The binding site on salmolysin, a protein from the Rhizobium/Agrobacterium group, poses a problem of mixed chemistry. Its helices expose aliphatic and aromatic side chains among glutamates, aspartates and arginines, so a binder has to cover greasy surface without stranding the charges beside it. The binder here is a nanobody of 116 residues.

Target sequence: MDSGAYLASQLAKGFARSLQQRAARLGFSPGQFPVLLELWAEDGLTQKQLLARVDIEQATMANTLARMARDGLIDRRPHPSDKRAQLIFLTDKAKGMEDDAIEAAREADLALFQGFKSFERELTLEYIRRLLDNAKKL

Starting nanobody: QVQLVESGGGLVQPGGRLRLSCAASGFTFSKYNMQWYRQSPGTERELVAAIDAEEDEADYGDSVKGRFTISRDNAKTTVYLEMNSLKPEDTATYYCSATLLAWQYWGRGTQVTVSS

This is the structural model for those sequences.
Amino acid sequence: MDSGAYLASQLAKGFARSLQQRAARLGFSPGQFPVLLELWAEDGLTQKQLLARVDIEQATMANTLARMARDGLIDRRPHPSDKRAQLIFLTDKAKGMEDDAIEAAREADLALFQGFKSFERELTLEYIRRLLDNAKKL
Amino acid sequence: QVQLVESGGGLVQPGGRLRLSCAASGFTFSKYNMQWYRQSPGTERELVAAIDAEEDEADYGDSVKGRFTISRDNAKTTVYLEMNSLKPEDTATYYCSATLLAWQYWGRGTQVTVSS
């Protein structure tokens, strides 16, 4: 049985395991990393803007943000022009860990690509991106 | 704001050479892996060459190996593609790409046409 879905599921678990130990030492969890990535690129986003960029369920995002707030990684501030919205900002703690966290994530990825040449690794990622693009069309 | 701007494309005869440049801004260039892709109308884009961040390890697709050289200059935040012994099948729009984890950025492309 050919099982792209099974292999992809197992691969995702592998990447998460590889990141888990490194992330724990730095003070975040693998599930929080996609949100951190978006906020390091552009701080002061609403939950709606984060949902548009991170493909997860709304309830999962809400729980993730609540945990990040408890972990001292984010703060919420009132939106300057929309009373119904709050802006999500990184704390100094989360800003301070950016370089180390990105390096840890890079090392975690490379552990799964052991034995690949750089072109082979990038081509693998390119094919995965094409699969993800096709998935968005469904 | 991230920008990647390719230049150096043009019309060249078979056997000729060109040097492409990709000027980058808006991100910490030295942390990103850089790539050149190419695409002809009606085909999927093709990864041509890749160069790793900090260690400058480079590797190439089989169709260009030995003819093309990728390099980077972190001080100028620029990636280069030296193209030698150009063939008509190298005709394409060439795009630079920058990757770090989930982030990937693309330039607008520069046209390379190899024709007698």
């Amino acid at each position: 049985m050919d099982s792209g879905a099974y292999l992809a599921s197992q691969l995702a678990k592998g990447f998460a395991r590889s990141l888990q130990q490194r992330a724990a030492r730095l003070g975040f969890s693998p599930g929080q990393f996609p949100v951190l990535l978006e906020l390091w690129a552009e701080d002061g986003l609403t939950q709606k803007q984060l949902l548009a960029r991170v493909d997860i369920e709304q309830a999962t995002m809400a729980n993730t943000l609540a945990r990040m707030a408890r972990d001292g990684l984010i703060d919420r501030r009132p939106h300057p022009s929309d009373k119904r919205a709050q802006l999500i900002f990184l704390t100094d703690k989360a800003k301070g860990m950016e370089d180390d966290a990105i390096e840890a994530a890079r090392e975690a990825d490379l552990a799964l690509f052991q034995g690949f040449k750089s072109f082979e690794r990038e081509l693998t990622l390119e094919y995965i991106r094409r699969l993800l693009d096709n998935a968005k069309k469904l | 704001q991230v920008q990647l701007v390719e230049s150096g494309g043009g019309l060249v005869q078979p056997g000729g050479r060109l040097r492409l440049s990709c000027a980058a801004s808006g991100f910490t260039f030295s942390k990103y892996n850089m790539q050149w892709y190419r695409q002809s109308p009606g085909t999927e884009r093709e990864l041509v060459a890749a160069i790793d961040a900090e260690e400058d390890e480079a590797d190439y697709g089989d169709s260009v190996k030995g003819r093309f050289t990728i390099s980077r200059d972190n001080a100028k935040t620029t990636v280069y593609l030296e193209m030698n012994s150009l063939k008509p099948e190298d005709t394409a729009t060439y795009y630079c790409s920058a990757t770090l984890l989930a982030w990937q950025y693309w330039g607008r492309g520069t046209q390379v046409t190899v024709s007698s």

All structures and effects on binding are computed rather than measured, and may be mistaken. Residues are numbered sequentially along each chain, without an antibody numbering scheme.

At the start, the binder's CDR3 lays L100, L101 and W103 over a patch formed by target F33, L37, A41, I102 and A105. CDR2 and the framework meet a second region, from target F119 to R130, where binder D52 and R45 form salt bridges with target R121 and E126, respectively. Each variant is made from, and compared with, the template, meaning the best design so far.

## W103G

W103G, in CDR3, leaves predicted affinity about the same. The tryptophan lies against target L37, A41 and I102, whereas glycine makes no lasting contact, and binder L100 also loses target I102. New hydrogen bonds, from binder Y37 to target E122 and binder T99 to target R129, may make up the difference. The large ring seems dispensable, but the template stays as it is.

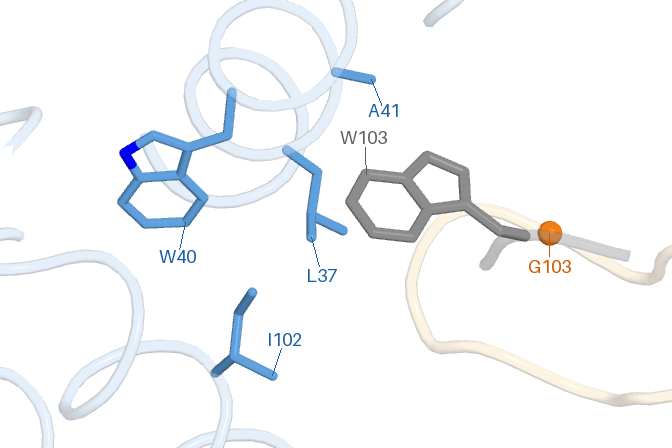
W103G beside target L37, W40, A41 and I102, with the old side chain in gray, the new one in orange and target residues in blue. Each close-up shows one of several predicted models, with close polar atoms joined by dashes; the text follows the consensus of the predictions, so the two can differ.

## D59Q and L101P

With D59Q in CDR2 and L101P in CDR3, the nanobody is predicted to bind far worse. Proline retains target I102 and A105 but loses the leucine's contact with F33. Glutamine keeps target F119 and adds K117. Elsewhere, binder D52 loses its salt bridge to target R121, and binder Y37 its hydrogen bond to target E126. Proline may distort the loop, though either mutation could be responsible, and neither is kept.

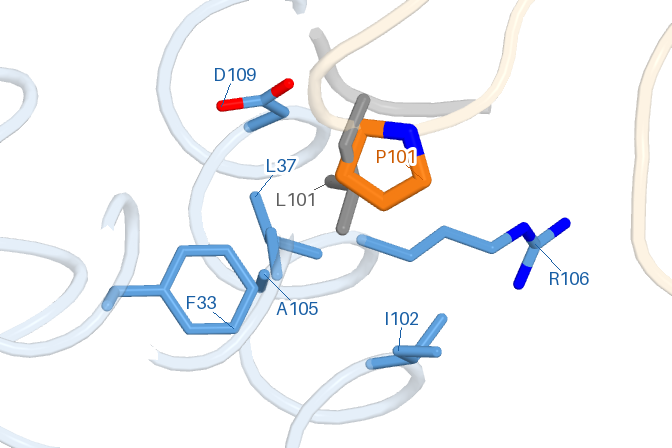
L101P with target F33, L37, I102 and A105.

## A50M and W103F

Pairing A50M in CDR2 with W103F in CDR3 increases predicted affinity, and both enter the template. Alanine only grazes target S118, while the longer, flexible methionine settles against S118, F119 and E122. Phenylalanine holds target L37 and A41 but gives up I102. Binder E57 and D59 also gain hydrogen bonds, to target S118 and the F119 backbone respectively. Better filling around CDR2 is a plausible cause, although the two mutations are not tested separately.

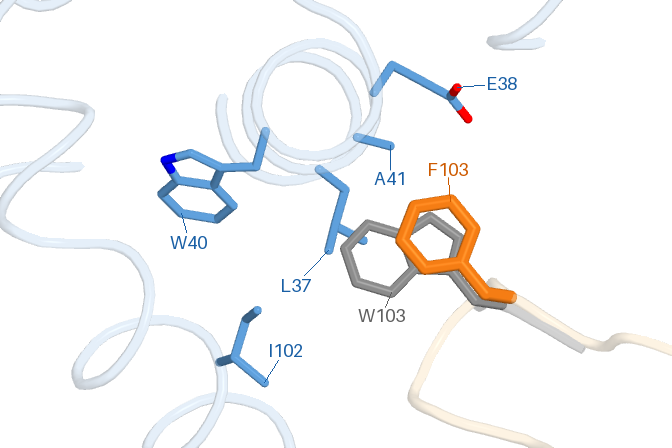
W103F with target L37, E38, A41 and I102.

## L101F

The predicted effect of L101F is positive. Phenylalanine keeps the leucine's contacts with target F33, L37, A105 and I102 and extends to R106, while binder F103 picks up target E38. A flat, somewhat larger side chain probably covers this mostly nonpolar patch more completely, and an arginine's long hydrocarbon stem offers a ring further surface. F101 is carried forward.

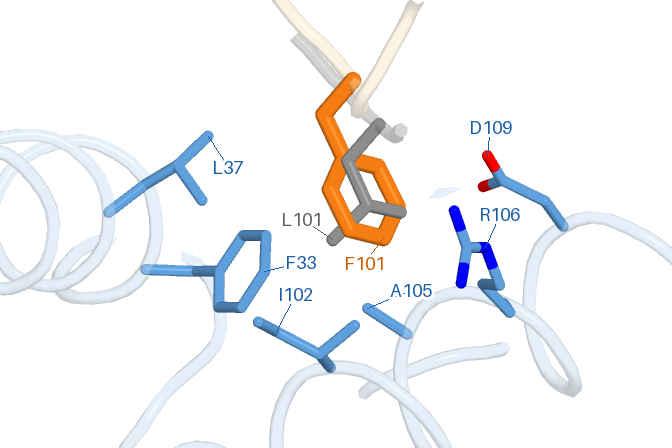
L101F among target F33, L37, I102, A105 and R106.

## F101W

F101W sharply decreases predicted affinity. Tryptophan reaches target L19 and D109 but lets go of I102 and R106. Binder K31 loses a backbone hydrogen bond with target R106, and binder F103 comes off target A41. The bulkier indole seems to need a different seat, at a cost to its neighbors, and the template retains phenylalanine.

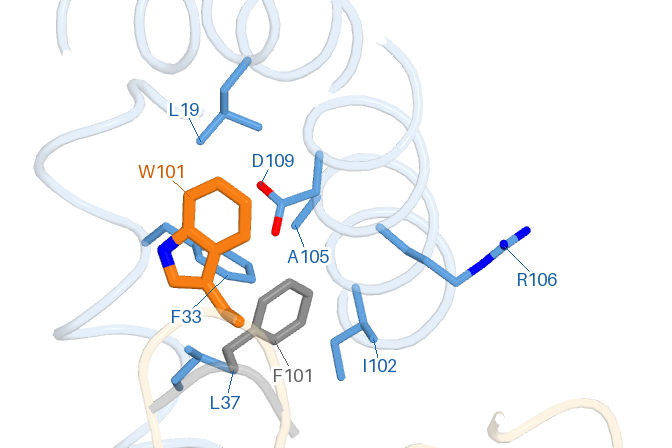
F101W with target L19, F33, I102, R106 and D109.

## Y32W and E57N

The variant carrying Y32W in CDR1 and E57N in CDR2 is predicted to bind worse, and is set aside. The tyrosine just brushes target R106, and tryptophan finds no stable partner. Asparagine preserves the hydrogen bond to target S118 but, being shorter than glutamate, loses the packing there. These modest changes do not reveal which mutation is responsible.

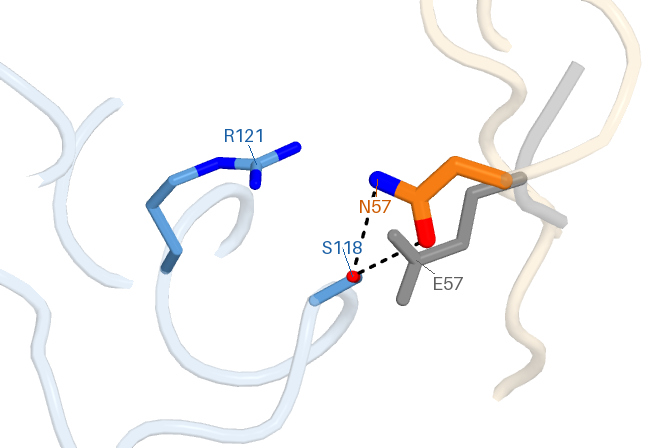
E57N near target S118 and R121.

## F101G

F101G has a strongly negative predicted effect. Removing the ring removes its packing against target F33, L37, I102, A105 and R106, leaving only faint contact with D109, L125 and R129. The binder shifts, and its K31 loses a salt bridge to target D99. The phenylalanine, which stays in the template, appears to anchor CDR3, and glycine's flexibility may add to the loss.

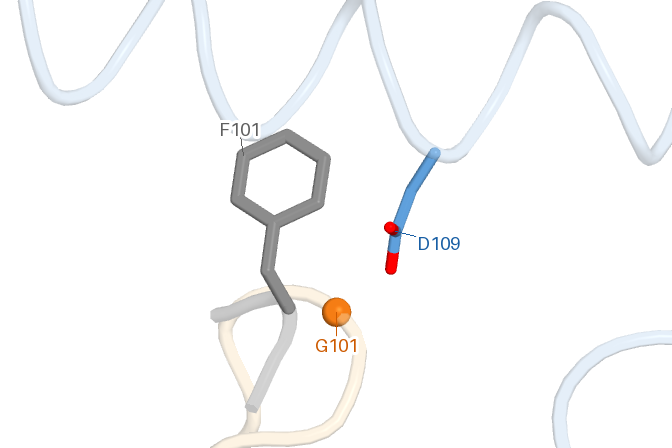
F101G near target D109, with the old binder laid onto the new pose.

## D59M

Predicted affinity decreases greatly with D59M, which is not adopted. The CDR2 aspartate rests against target S118 and F119 and hydrogen bonds to the F119 backbone. Methionine keeps the packing and adds target E122, but lacks that bond. Binder M50 also loses target F119, and binder D52 its salt bridge to target R121, suggesting that a second long side chain crowds this part of CDR2.

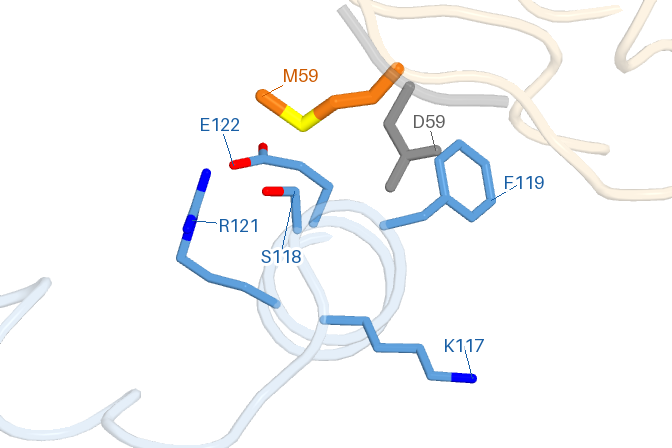
D59M beside target S118, F119, R121 and E122.

## T99Q

With T99Q in CDR3, the design is predicted to bind much worse. Threonine hardly meets the target, whereas glutamine hydrogen bonds to target D109 and leans on L125. Binder E44 even gains a salt bridge to target R130. However, binder K31 loses its backbone hydrogen bond with target R106, and binder M50 its contact with target E122. The new contacts may come at the price of a poorer overall fit, so T99 stays.

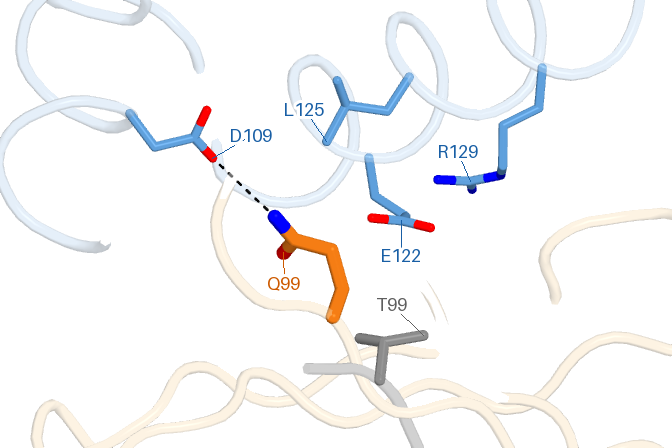
T99Q with target D109, E122, L125 and R129.

## F103Y

F103Y decreases predicted affinity and is dropped. Tyrosine forms a hydrogen bond to target E38, but the ring's packing against L37, E38 and A41 disappears. Because glycine is tolerated here in the starting design, lost packing may not be the whole explanation. The hydroxyl must also shed water to bond, and may pull the loop out of position.

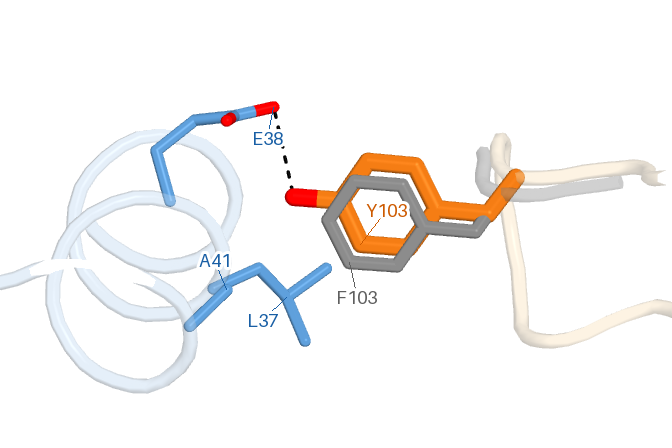
F103Y next to target L37, E38 and A41.

## D59A

The predicted effect of D59A is roughly neutral, and the template keeps aspartate. Alanine still touches target S118 and F119, though the hydrogen bond to the F119 backbone is gone and binder M50 loses contact with both residues. That bond therefore seems optional, which points to size as the likelier problem with methionine at position 59.

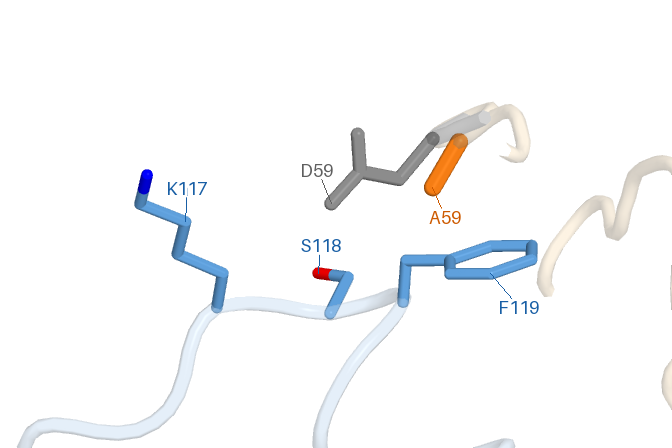
D59A with target K117, S118 and F119.

## L100Q and F101L

Together, the CDR3 mutations L100Q and F101L have a negative predicted effect. Glutamine touches target I102 just as leucine does. At position 101, leucine holds target F33, I102 and A105 but no longer reaches L37 or R106. This agrees with the earlier gain from phenylalanine, although the polar glutamine may contribute too. The template takes neither.

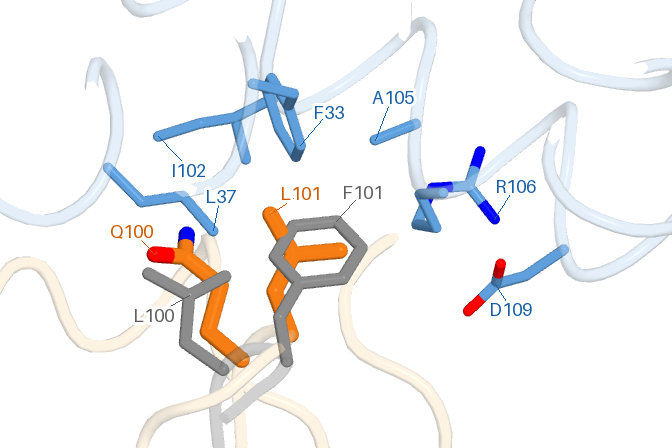
F101L and L100Q with target F33, L37, I102, A105 and R106.

## D59I

The D59I variant is predicted to bind far worse and is discarded. The aspartate sits against target S118 and F119, but with isoleucine the complex cannot be modelled reliably, so there are no new contacts to interpret. One possibility is that a bulky side chain, branched close to the backbone, does not fit where alanine and aspartate do.

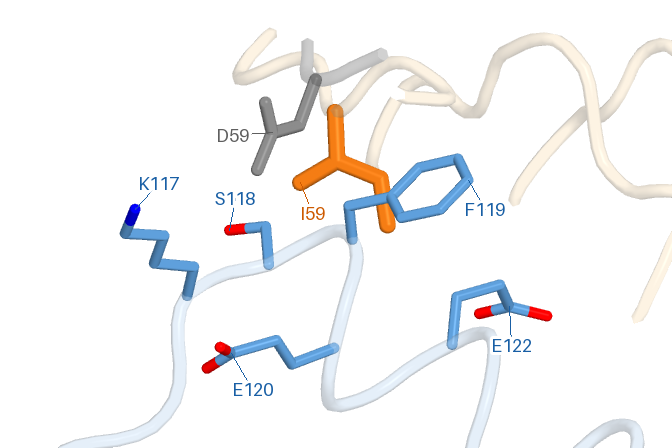
D59I near target K117, S118, F119 and E122, with the variant laid onto the earlier design's pose.

## A102H

Predicted affinity increases with A102H in CDR3, and the mutation joins the template. Alanine only skims target L37, while histidine lies against P34, L37 and E38 and hydrogen bonds to E38. The imidazole seems suited to this border between nonpolar and acidic surface, offering both a flat face and a hydrogen bond donor. The gain comes even though binder F101 loses contact with target I102.

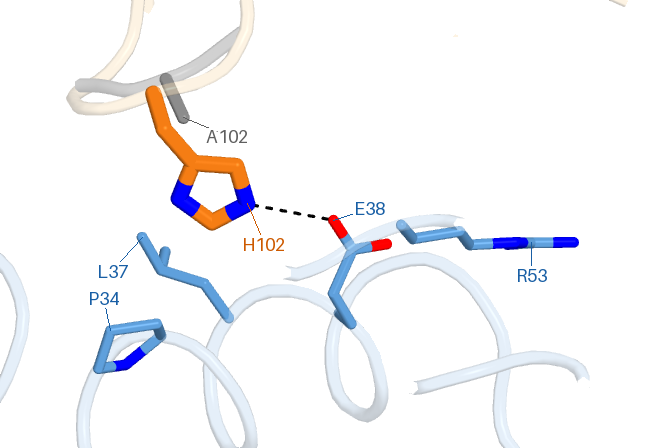
A102H with target P34, L37, E38 and R53.

## D59N

For D59N, the predicted effect is negative, so D59 remains. Asparagine still touches target F119 but hydrogen bonds to S118 instead of the F119 backbone. Binder E57 in turn loses its hydrogen bond and packing with target S118. Asparagine is about the size of aspartate, and uncharged alanine is tolerated, so the amide's rearrangement of local bonding is a likelier cause than bulk or lost charge alone.

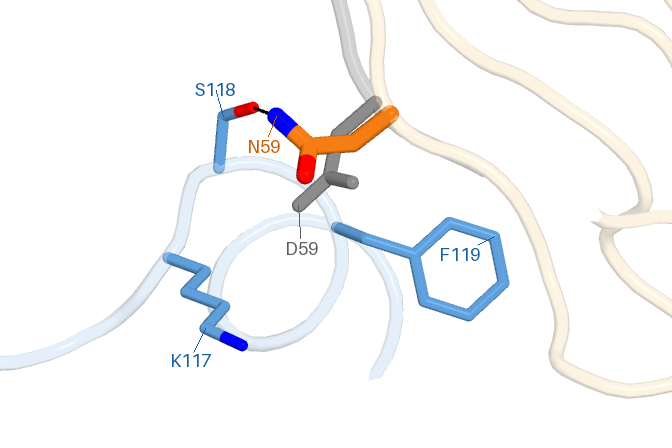
D59N beside target K117, S118 and F119.

## L100A and F103R

Combining L100A and F103R in CDR3 decreases predicted affinity steeply, and neither is retained. Alanine loses the leucine's light contacts with target L37, I102 and R106. Arginine gives up the ring's packing and merely grazes target A41, forming no salt bridge with nearby E38. Binder K31 also loses its salt bridge to target E98, and binder E57 its hold on target S118. A charge probably suits this greasy spot poorly, but the two effects cannot be separated.

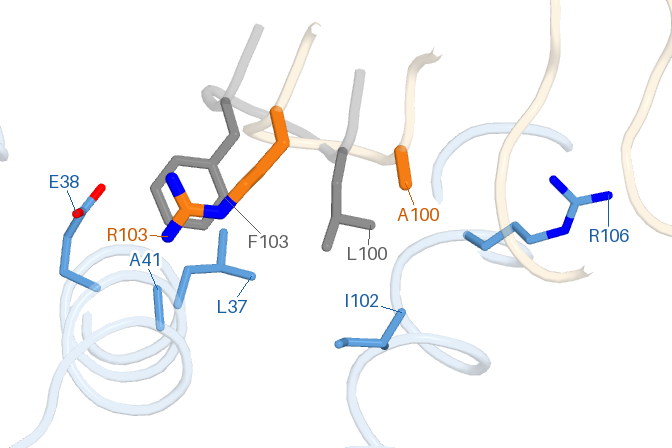
F103R and L100A with target L37, E38, A41, I102 and R106.

## E57Q

With E57Q, the nanobody is predicted to bind about as well as the template, which is left unchanged. Glutamate hydrogen bonds to target S118 and rests against it, whereas glutamine scarcely reaches it. This contact appears to be worth little, so its loss alone is unlikely to explain the declines in earlier variants.

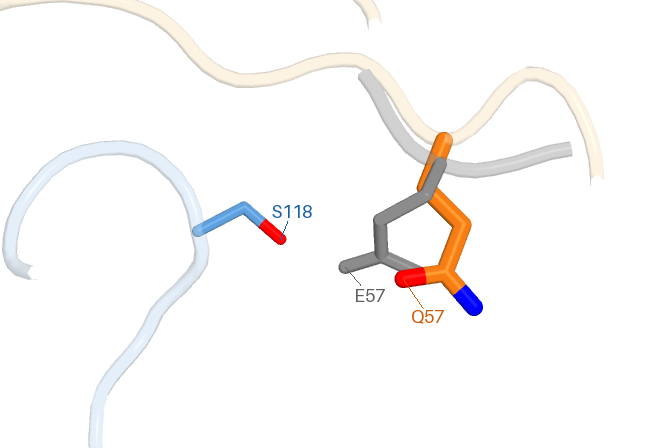
E57Q next to target S118.

## L100Q

L100Q on its own decreases predicted affinity and is not kept. Leucine lightly touches target L37, I102 and R106, and glutamine only I102, while binder F101 regains target I102. Such faint contacts explain little of the result. Leucine may help shield the nonpolar patch or support the shape of CDR3.

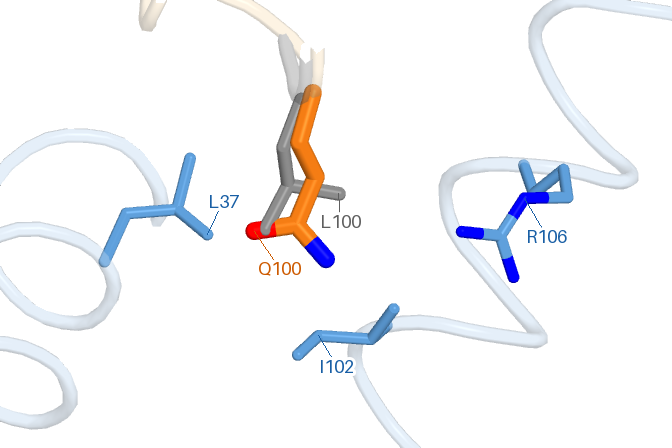
L100Q with target L37, I102 and R106.

## The resulting design and what the target favors

The best design overall carries A50M, L101F, A102H and W103F, and is predicted to bind far better than the starting nanobody, with a confidently modelled interface.

Final sequence: QVQLVESGGGLVQPGGRLRLSCAASGFTFSKYNMQWYRQSPGTERELVAMIDAEEDEADYGDSVKGRFTISRDNAKTTVYLEMNSLKPEDTATYYCSATLFHFQYWGRGTQVTVSS

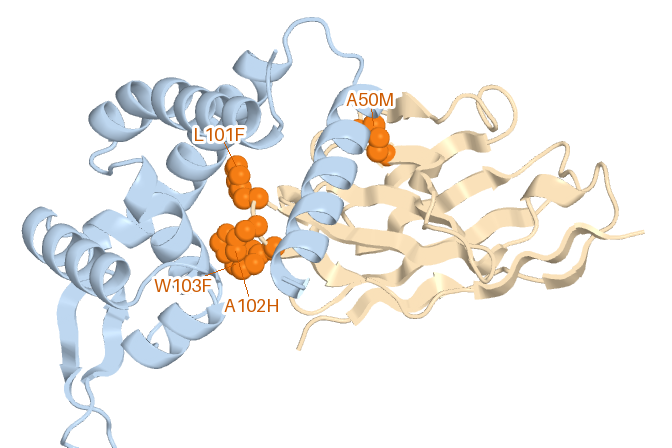
The whole final complex, with the target in pale blue, the binder in pale orange and the side chains that differ from the start as orange spheres.

The predictions favor a CDR3 with closely fitted rings over the target's nonpolar patch. Binder position 101 does best with phenylalanine against target F33, L37, A105 and R106, with leucine behind and tryptophan and glycine far behind. Histidine at 102 combines packing with a hydrogen bond to target E38. At binder 103, phenylalanine is preferred to tyrosine, although a large ring is not essential in the starting design. Leucine at 100 and threonine at 99 both fare better than glutamine, despite their sparse contacts.

Around target S118, F119 and E122, the favored design has methionine at binder position 50, whose benefit is seen only alongside W103F. Position 59 accepts aspartate or alanine, while methionine, isoleucine and, less severely, asparagine are best avoided. The unmutated binder residues L47, against target F119 and L123, and Y37, hydrogen bonded to target E126, support the modelled interface. So do salt bridges from binder K31 to target E98 and D99, binder R45 to target E126, and binder D52 to target R121. Across the site, the predictions favor side chains that fit the available space, and an extra hydrogen bond is no assurance of a gain when it displaces existing packing.